# Fitting a nanobody to a helical patch of a PRD domain

How do you cover greasy side chains without burying their polar neighbors unpartnered? That is the problem posed by this site on a PRD domain-containing protein from Faecalibaculum rodentium. Its helices and a connecting loop mix leucine, valine and methionine with glutamate, histidine and tyrosine. Our binder is a 119-residue nanobody, and its structures and binding changes, however believable, are computed rather than measured.

Target sequence: MLLWLKYTKYYIFNSATDRRKYMDRFQILLESGVIGQGTWEKTETVRTMLEQQLAPGDTLEMLLIHYAMALERQRRQEEIPALEAAVISEVMQDPRYQAASQLLSRIETETQCSFPVPEQQYLLVHLVNLMPA

Starting nanobody: EVQLVESGGGVVQPGGSLRLSCAASGSIYKPPYEAWYRQAPGKQRELVALISSSGSIKSADSVKGRFTISRVNAKDTVYLQMNSLRPEDTALYYCYMLRSNSFTMETYWGQGTLVTVSS

In silico complex, binder last:
Amino acid sequence: MLLWLKYTKYYIFNSATDRRKYMDRFQILLESGVIGQGTWEKTETVRTMLEQQLAPGDTLEMLLIHYAMALERQRRQEEIPALEAAVISEVMQDPRYQAASQLLSRIETETQCSFPVPEQQYLLVHLVNLMPA
Amino acid sequence: EVQLVESGGGVVQPGGSLRLSCAASGSIYKPPYEAWYRQAPGKQRELVALISSSGSIKSADSVKGRFTISRVNAKDTVYLQMNSLRPEDTALYYCYMLRSNSFTMETYWGQGTLVTVSS
């Protein structure tokens, strides 16, 4: 786990300077067994959906990795703590929140998944930061 | 691994000032949200001030006009300037950051720095 994480952290860092490498990162995660084939396929569905209106880049990749890891946590029945109330209140007041919330709903519908509230909250932070102001 | 280190706490007389610092290490990603919380003995932890990556700031009513949150991106450090301190400000103060690591966005808390305001 730690060696694998160090390797992928190095790969992500290099991909920030060489954007063509981000597709290889997901292949590495799949081949190493960190994510399953179903998770990979759902993540690619999300990528295709989001790239219709959002530019590729590091922020999108971080959302997609988080999405994939959230699916794997759900498969393993692993829980994460909810966001602090003040933080989620600030997220909900962002002018981009309504669009981000709609996009999350589309993601869940298109990939036939239903995340628990804590996972939805973290995904909303990613989506809000990804959307143009 | 992201670690948060607070400093700047201490003992001060009512009406005095302190400046708390929280330095982050281990992540290259800018946090979308940073905050200071505090917990007095026997009470629940409460928000003191919050700053977003867009620069939006929120403060608890009890500290408005007296406490100011700020950040210096070049140092990856968030600050809390505390002026006109009162005995009821005595608490353990915690740095909070919502930050991405290589794979997920996670909540990070500092160990806490004690502020004691006594005459």

Numbering runs sequentially along each chain, with no antibody scheme. At the start, the nanobody's CDR1 and CDR3 loops cover hydrophobic patches, while its CDR2 and framework meet the target's Glu90 and Glu84, respectively. Every mutation is in the nanobody, and each mutant is compared with its parent, the best design so far.

## 1. What do Tyr96Phe and Asn101Thr do?

The mutant is predicted to bind worse. At the base of CDR3, Phe96 rests against the target's Glu84 and Val87 just as tyrosine does, while position 101 trades a faint contact with the target's Met62 for one with Lys9. These small differences do not explain the loss.

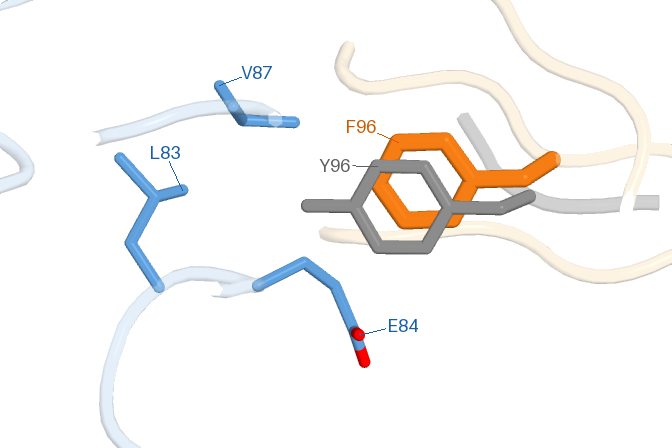
Tyr96Phe beside the target's Leu83, Glu84 and Val87, with the old side chain gray, the new one orange and target residues blue. Each close-up shows one of several predicted models, with close polar atoms joined by dashes; some don't hold up in repeat predictions, and the text doesn't count them.

## 2. How does Tyr33Ile fare with Asn101Thr?

Predicted affinity is lower. In CDR1, Ile33 keeps the target's Val87 and Glu90 but loses Val91 and Val125, while the nanobody's Tyr29 picks up the target's Asp58. Thr101 only grazes the surface. Reduced coverage could matter, but both mutants so far share Asn101Thr, so the isoleucine may not be responsible.

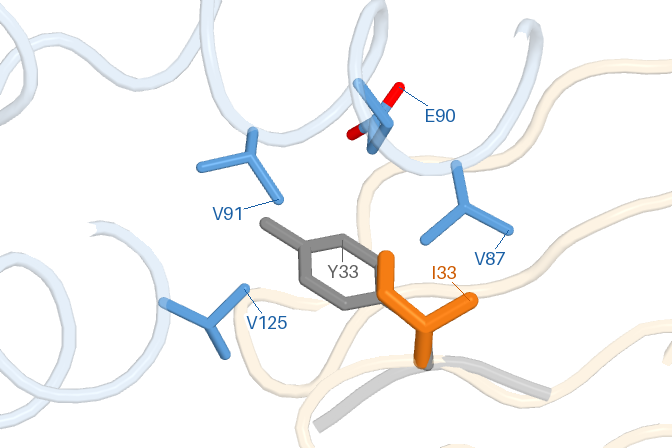
Tyr33Ile with the target's Val87, Glu90, Val91 and Val125.

## 3. What happens with Thr104Trp and Thr107Trp?

This is a far poorer predicted binder. In the parent's CDR3, Thr104 brushes the target's His66 and Arg73, and Thr107 hydrogen-bonds to its Tyr122. The mutant has no reliable placement on the target, so crowding by the large indole rings is only a guess.

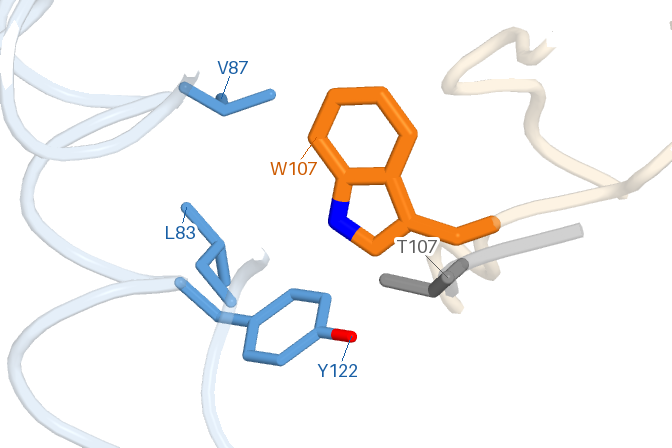
Thr107Trp near the target's Leu83, Val87 and Tyr122.

## 4. Where do Ser53Phe and Phe103Tyr lead?

The predicted effect is negative. CDR3's Phe103 sits among the target's Leu5, Thr8, Leu29 and Ile65, whereas Tyr103 keeps only Leu29 and adds Met69. A hydroxyl may be unwelcome in such greasy surroundings. However, the whole nanobody shifts, its Lys58 loses a hydrogen bond to the target's Gln93, and Phe53 in CDR2 finds no lasting contact.

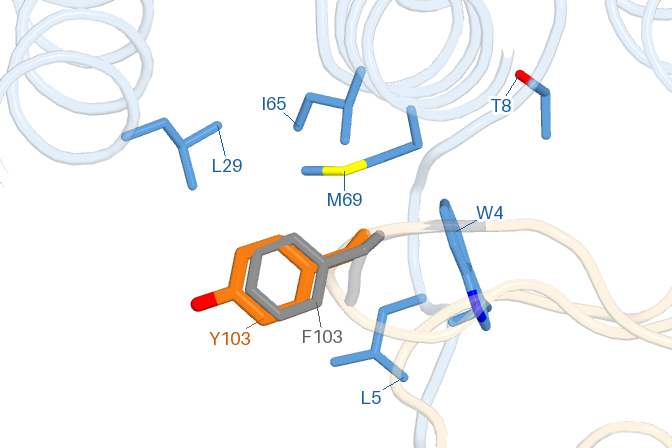
Phe103Tyr among the target's Trp4, Leu5, Thr8, Leu29, Ile65 and Met69.

## 5. What comes of Pro32Leu and Thr107Leu?

The pair underperforms badly in silico. In CDR1, Leu32 retains proline's contact with the target's Val125 and adds Asn129. Leu107, though, cannot make threonine's hydrogen bond to the target's Tyr122, and the nanobody's Leu98 leaves that ring as well. Its Tyr29 also loses the target's Met62. The weakened hold on Tyr122 is a plausible cause.

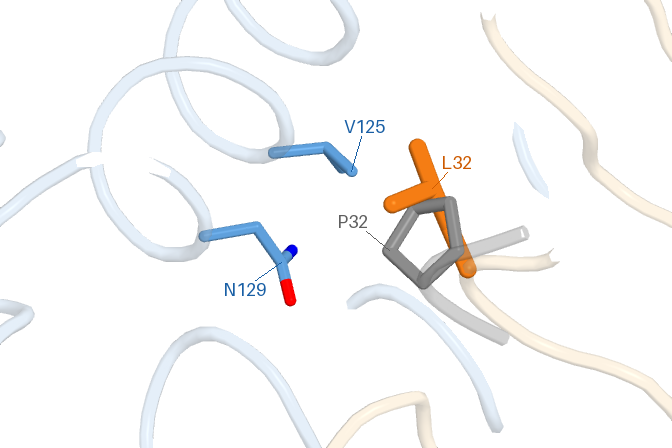
Pro32Leu beside the target's Val125 and Asn129.

## 6. How about Leu98Thr and Ser100Lys?

Predicted affinity is much lower, and no dependable pose emerges. The parent's Leu98 nestles against the target's Leu83, Tyr122 and Val125, while Ser100 skims its Met62 and His126. Threonine may cover that hydrophobic patch poorly, or a long, charged lysine may not fit nearby in CDR3.

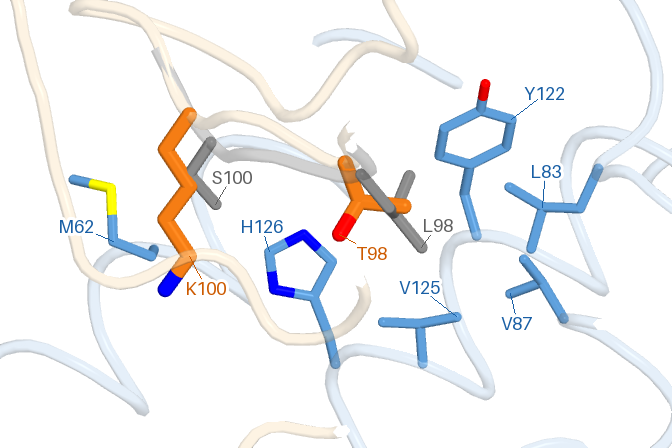
Leu98Thr and Ser100Lys with the target's Met62, Leu83, Val87, Tyr122, Val125 and His126.

## 7. What follows from Tyr96Gln and Met105Gln?

The mutant is predicted to bind far worse. In the parent, Tyr96 covers the target's Glu84 and Val87, and CDR3's Met105 lies across its Tyr122, Val125 and His126. Swapping both for amides probably sacrifices hydrophobic burial, though the new complex is too uncertain to check.

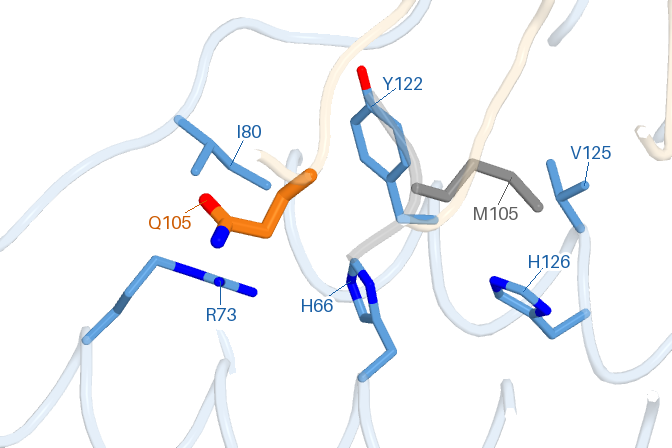
Met105Gln amid the target's His66, Arg73, Ile80, Tyr122, Val125 and His126.

## 8. What do Ser102Phe and Met105Asn bring?

The predicted effect is strongly negative. In CDR3, Phe102 extends serine's contact with the target's Lys9 to Ile12, Phe13, Met62 and Ile65. Asn105 hydrogen-bonds to the target's His66 and His126 but gives up packing against Val125 and His126. New polar bonds must pay for the water they displace, so they may be a poor exchange for methionine's fit.

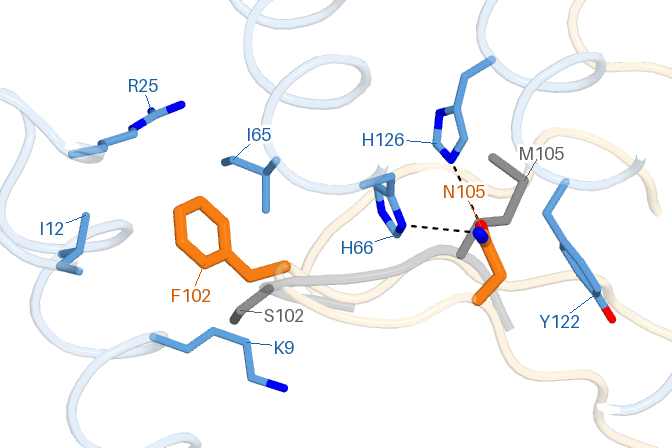
Ser102Phe and Met105Asn with the target's Lys9, Ile12, Arg25, Ile65, His66, Tyr122 and His126.

## 9. What is the effect of Pro32Phe and Asn101Gly?

This mutant is a better predicted binder and becomes the parent. Phe32 spreads from the target's Val125 onto His126 and Asn129. The backbones of Gly101 and Thr104 now hydrogen-bond to the target's His66, replacing a bond from Met105, although the nanobody's Leu98 loses the target's Tyr122. A broader ring and a more pliable CDR3 could both contribute.

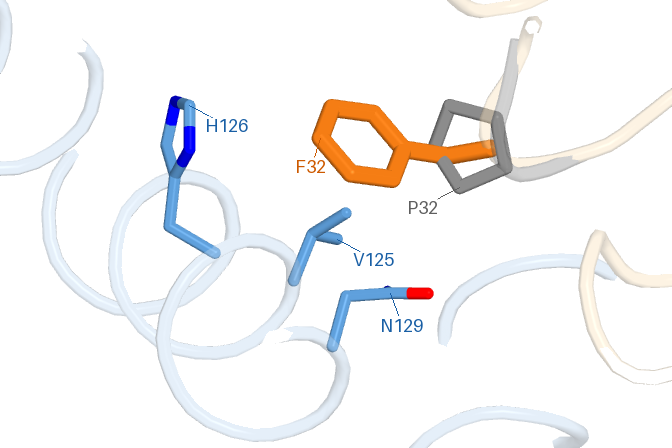
Pro32Phe against the target's Val125, His126 and Asn129.

## 10. How do Ser56Asn and Met105Leu compare?

The mutant underperforms in silico. In CDR2, Asn56 loses serine's hydrogen bond to the target's Glu90. Leu105 keeps methionine's packing partners and adds the target's His66, taking over backbone bonding to it from Gly101 and Thr104. Either the lost CDR2 bond or the rearranged loop might account for the decline.

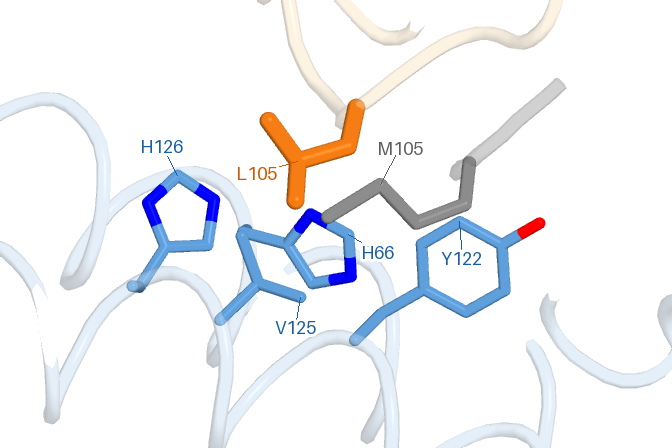
Met105Leu with the target's His66, Tyr122, Val125 and His126.

## 11. What changes with Phe32Leu and Lys58Asn?

Predicted affinity is about the same, and the parent stays. Leu32 only skims the target's Val125 and Asn129, yet the lost ring packing carries no evident cost here. In CDR2, Lys58 is already just grazing the target's Ser89, Glu90 and Gln93 in this parent, and asparagine does likewise.

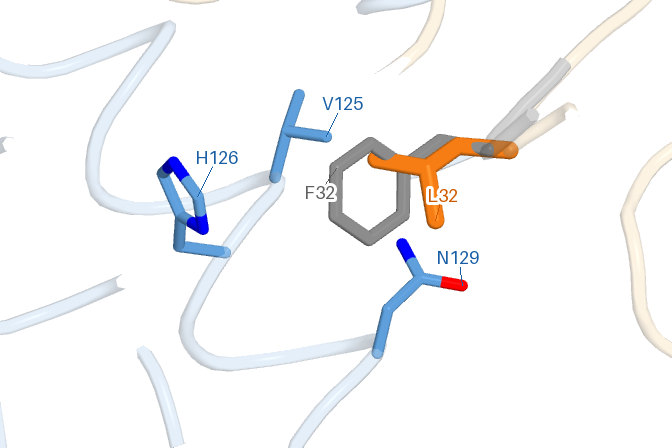
Phe32Leu near the target's Val125, His126 and Asn129.

## 12. What about Ser54Thr and Gly101Tyr?

This pair is predicted to bind worse. Position 54 in CDR2 remains at the fringe, near the target's Arg96. Tyr101 leans on the target's Lys9 and the pose shifts, restoring the bond from Thr107 to the target's Tyr122 but breaking the backbone bonds from positions 101 and 104 to its His66. Glycine may allow a loop shape that larger residues resist.

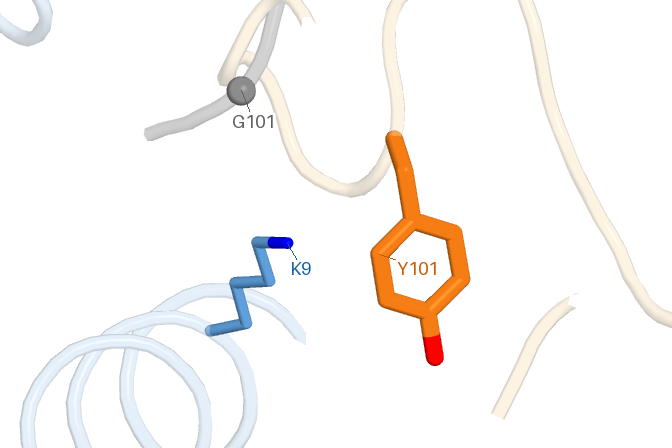
Gly101Tyr beside the target's Lys9, with the old binder laid onto the new pose.

## 13. How does Phe32Leu do alongside Thr104Gly?

The result is a poorer predicted binder. Leu32 holds only the target's Asn129, and neighboring Tyr33 loses the target's Val125. Backbone bonding to the target's His66 passes from positions 101 and 104 to Met105. Since Phe32Leu is tolerated in mutant 11, the cost may lie with the glycine or with this particular pairing.

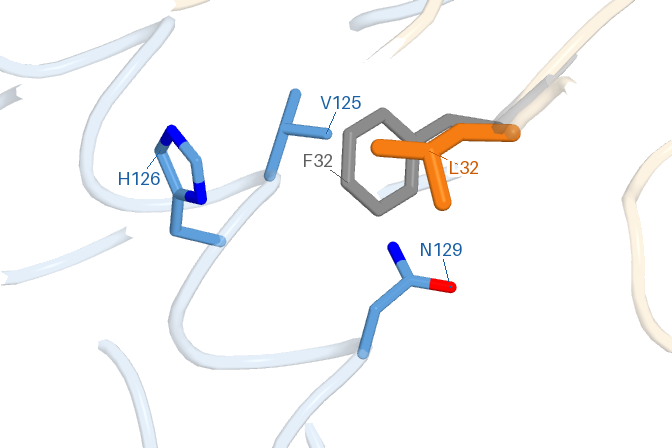
Phe32Leu with the target's Val125, His126 and Asn129.

## 14. What does Thr104Gly do with Thr107Gln?

The mutant outperforms its parent in silico, and both mutations carry forward. In this parent, Thr107 has no stable partner. The longer Gln107 hydrogen-bonds to the target's backbone at Ala82 and Glu84, packs against Leu83 and Tyr122, and bonds to that tyrosine too.

Gly104 makes only light contact, Met105 regains its backbone bond to the target's His66, and the nanobody's Tyr33 and Leu50 shed some packing. Glutamine's reach and amide group seem the likelier source of the gain, though it is not tested alone.

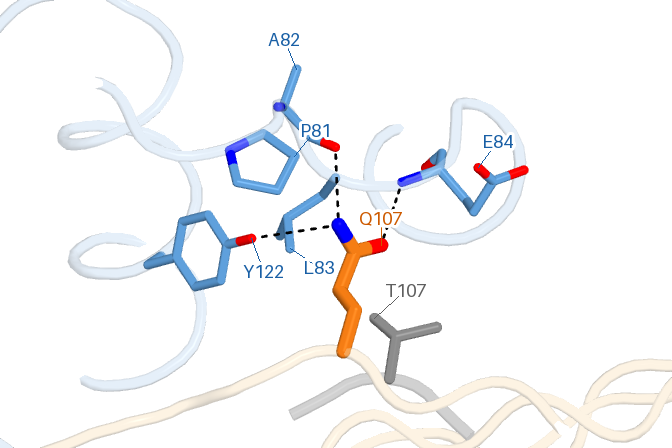
Thr107Gln with the target's Pro81, Ala82, Leu83, Glu84 and Tyr122.

## 15. Where do Tyr96Ile and Gly104Phe take us?

Predicted affinity is far lower. Phe104 reaches the target's Trp4, Leu5 and His66, but Ile96 loses its Val87. Elsewhere, Gln107 drops its hydrogen bond to the target's Tyr122, and Phe103 leaves the target's Met69. A bulky ring at 104 may disturb the loop, or isoleucine may be too short at 96.

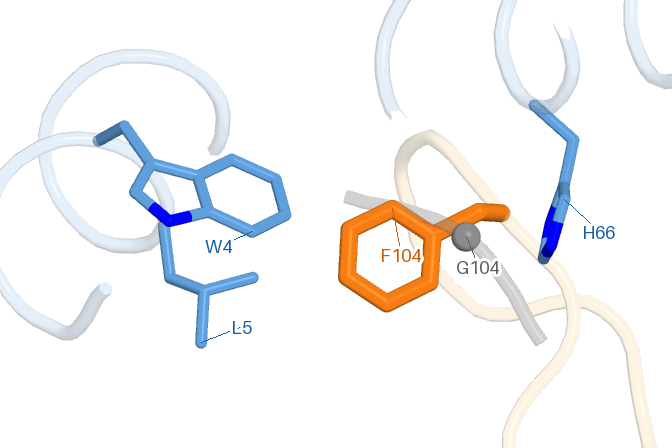
Gly104Phe beside the target's Trp4, Leu5 and His66.

## 16. What results from Tyr33Gly and Gly104Val?

The predicted effect is roughly neutral, so the parent is kept. Gly33 abandons the target's Val87, Glu90 and Val91, while Val104 settles against its His66 and Met69. The nanobody's Tyr29 gains the target's Arg25 and Met62, and its Leu50 recovers the target's Val87. These contacts may offset the missing ring, so Tyr33 appears replaceable in this setting.

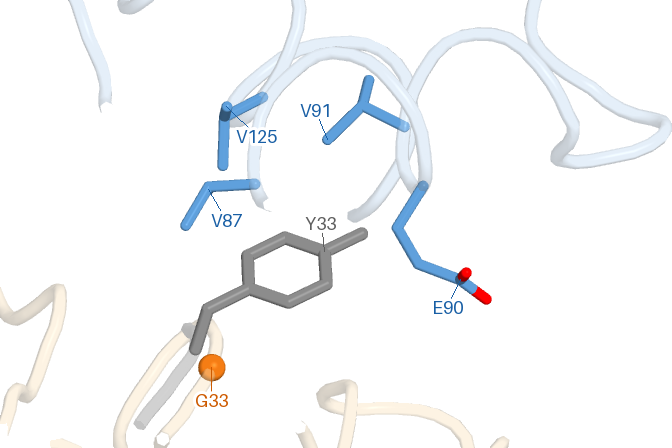
Tyr33Gly with the target's Val87, Glu90, Val91 and Val125.

## What this target wants

The best design is mutant 14, carrying Pro32Phe, Asn101Gly, Thr104Gly and Thr107Gln. It is predicted to bind far better than the starting nanobody, with a confidently modelled interface.

Final nanobody: EVQLVESGGGVVQPGGSLRLSCAASGSIYKPFYEAWYRQAPGKQRELVALISSSGSIKSADSVKGRFTISRVNAKDTVYLQMNSLRPEDTALYYCYMLRSGSFGMEQYWGQGTLVTVSS

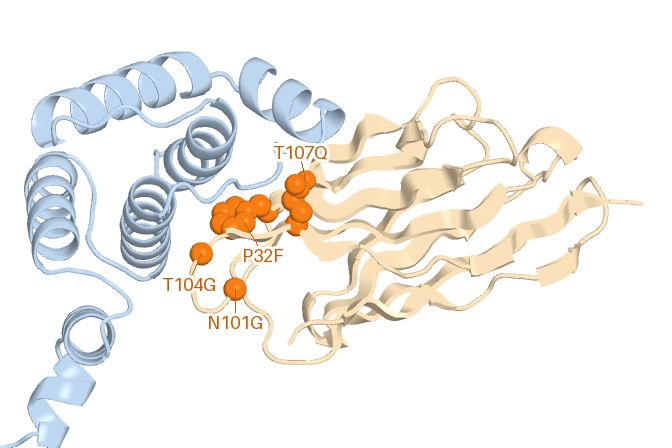
The final complex, with the target pale blue, the binder pale orange and side chains that differ from the start as orange spheres.

Because the mutations come in pairs, each positional preference is an inference. The predictions favor a hydrophobic CDR3 core: Leu98 and Met105 over the target's patch around Val125, Tyr96 against its Glu84 and Val87, and Phe103 on its Leu29 and Met69. In CDR1, Phe32 covers the target's Val125, His126 and Asn129, although leucine can sometimes substitute.

Polar target groups call for matching partners. The predictions favor glutamine at 107, which reaches both the target's loop backbone and Tyr122, and a CDR3 backbone able to bond to the target's His66, with glycine at 101 and a small residue at 104. In the final model, framework Tyr37, Arg45 and Trp109 surround the target's Glu84, while Lys58 pairs with its Glu90.

The predictions disfavor mutants with polar replacements at 98, 103 or 105, large rings at 101 or 104, leucine or tryptophan at 107, or any tested substitute for Tyr96. Extra contacts appear to be worth little when they come at the expense of this core.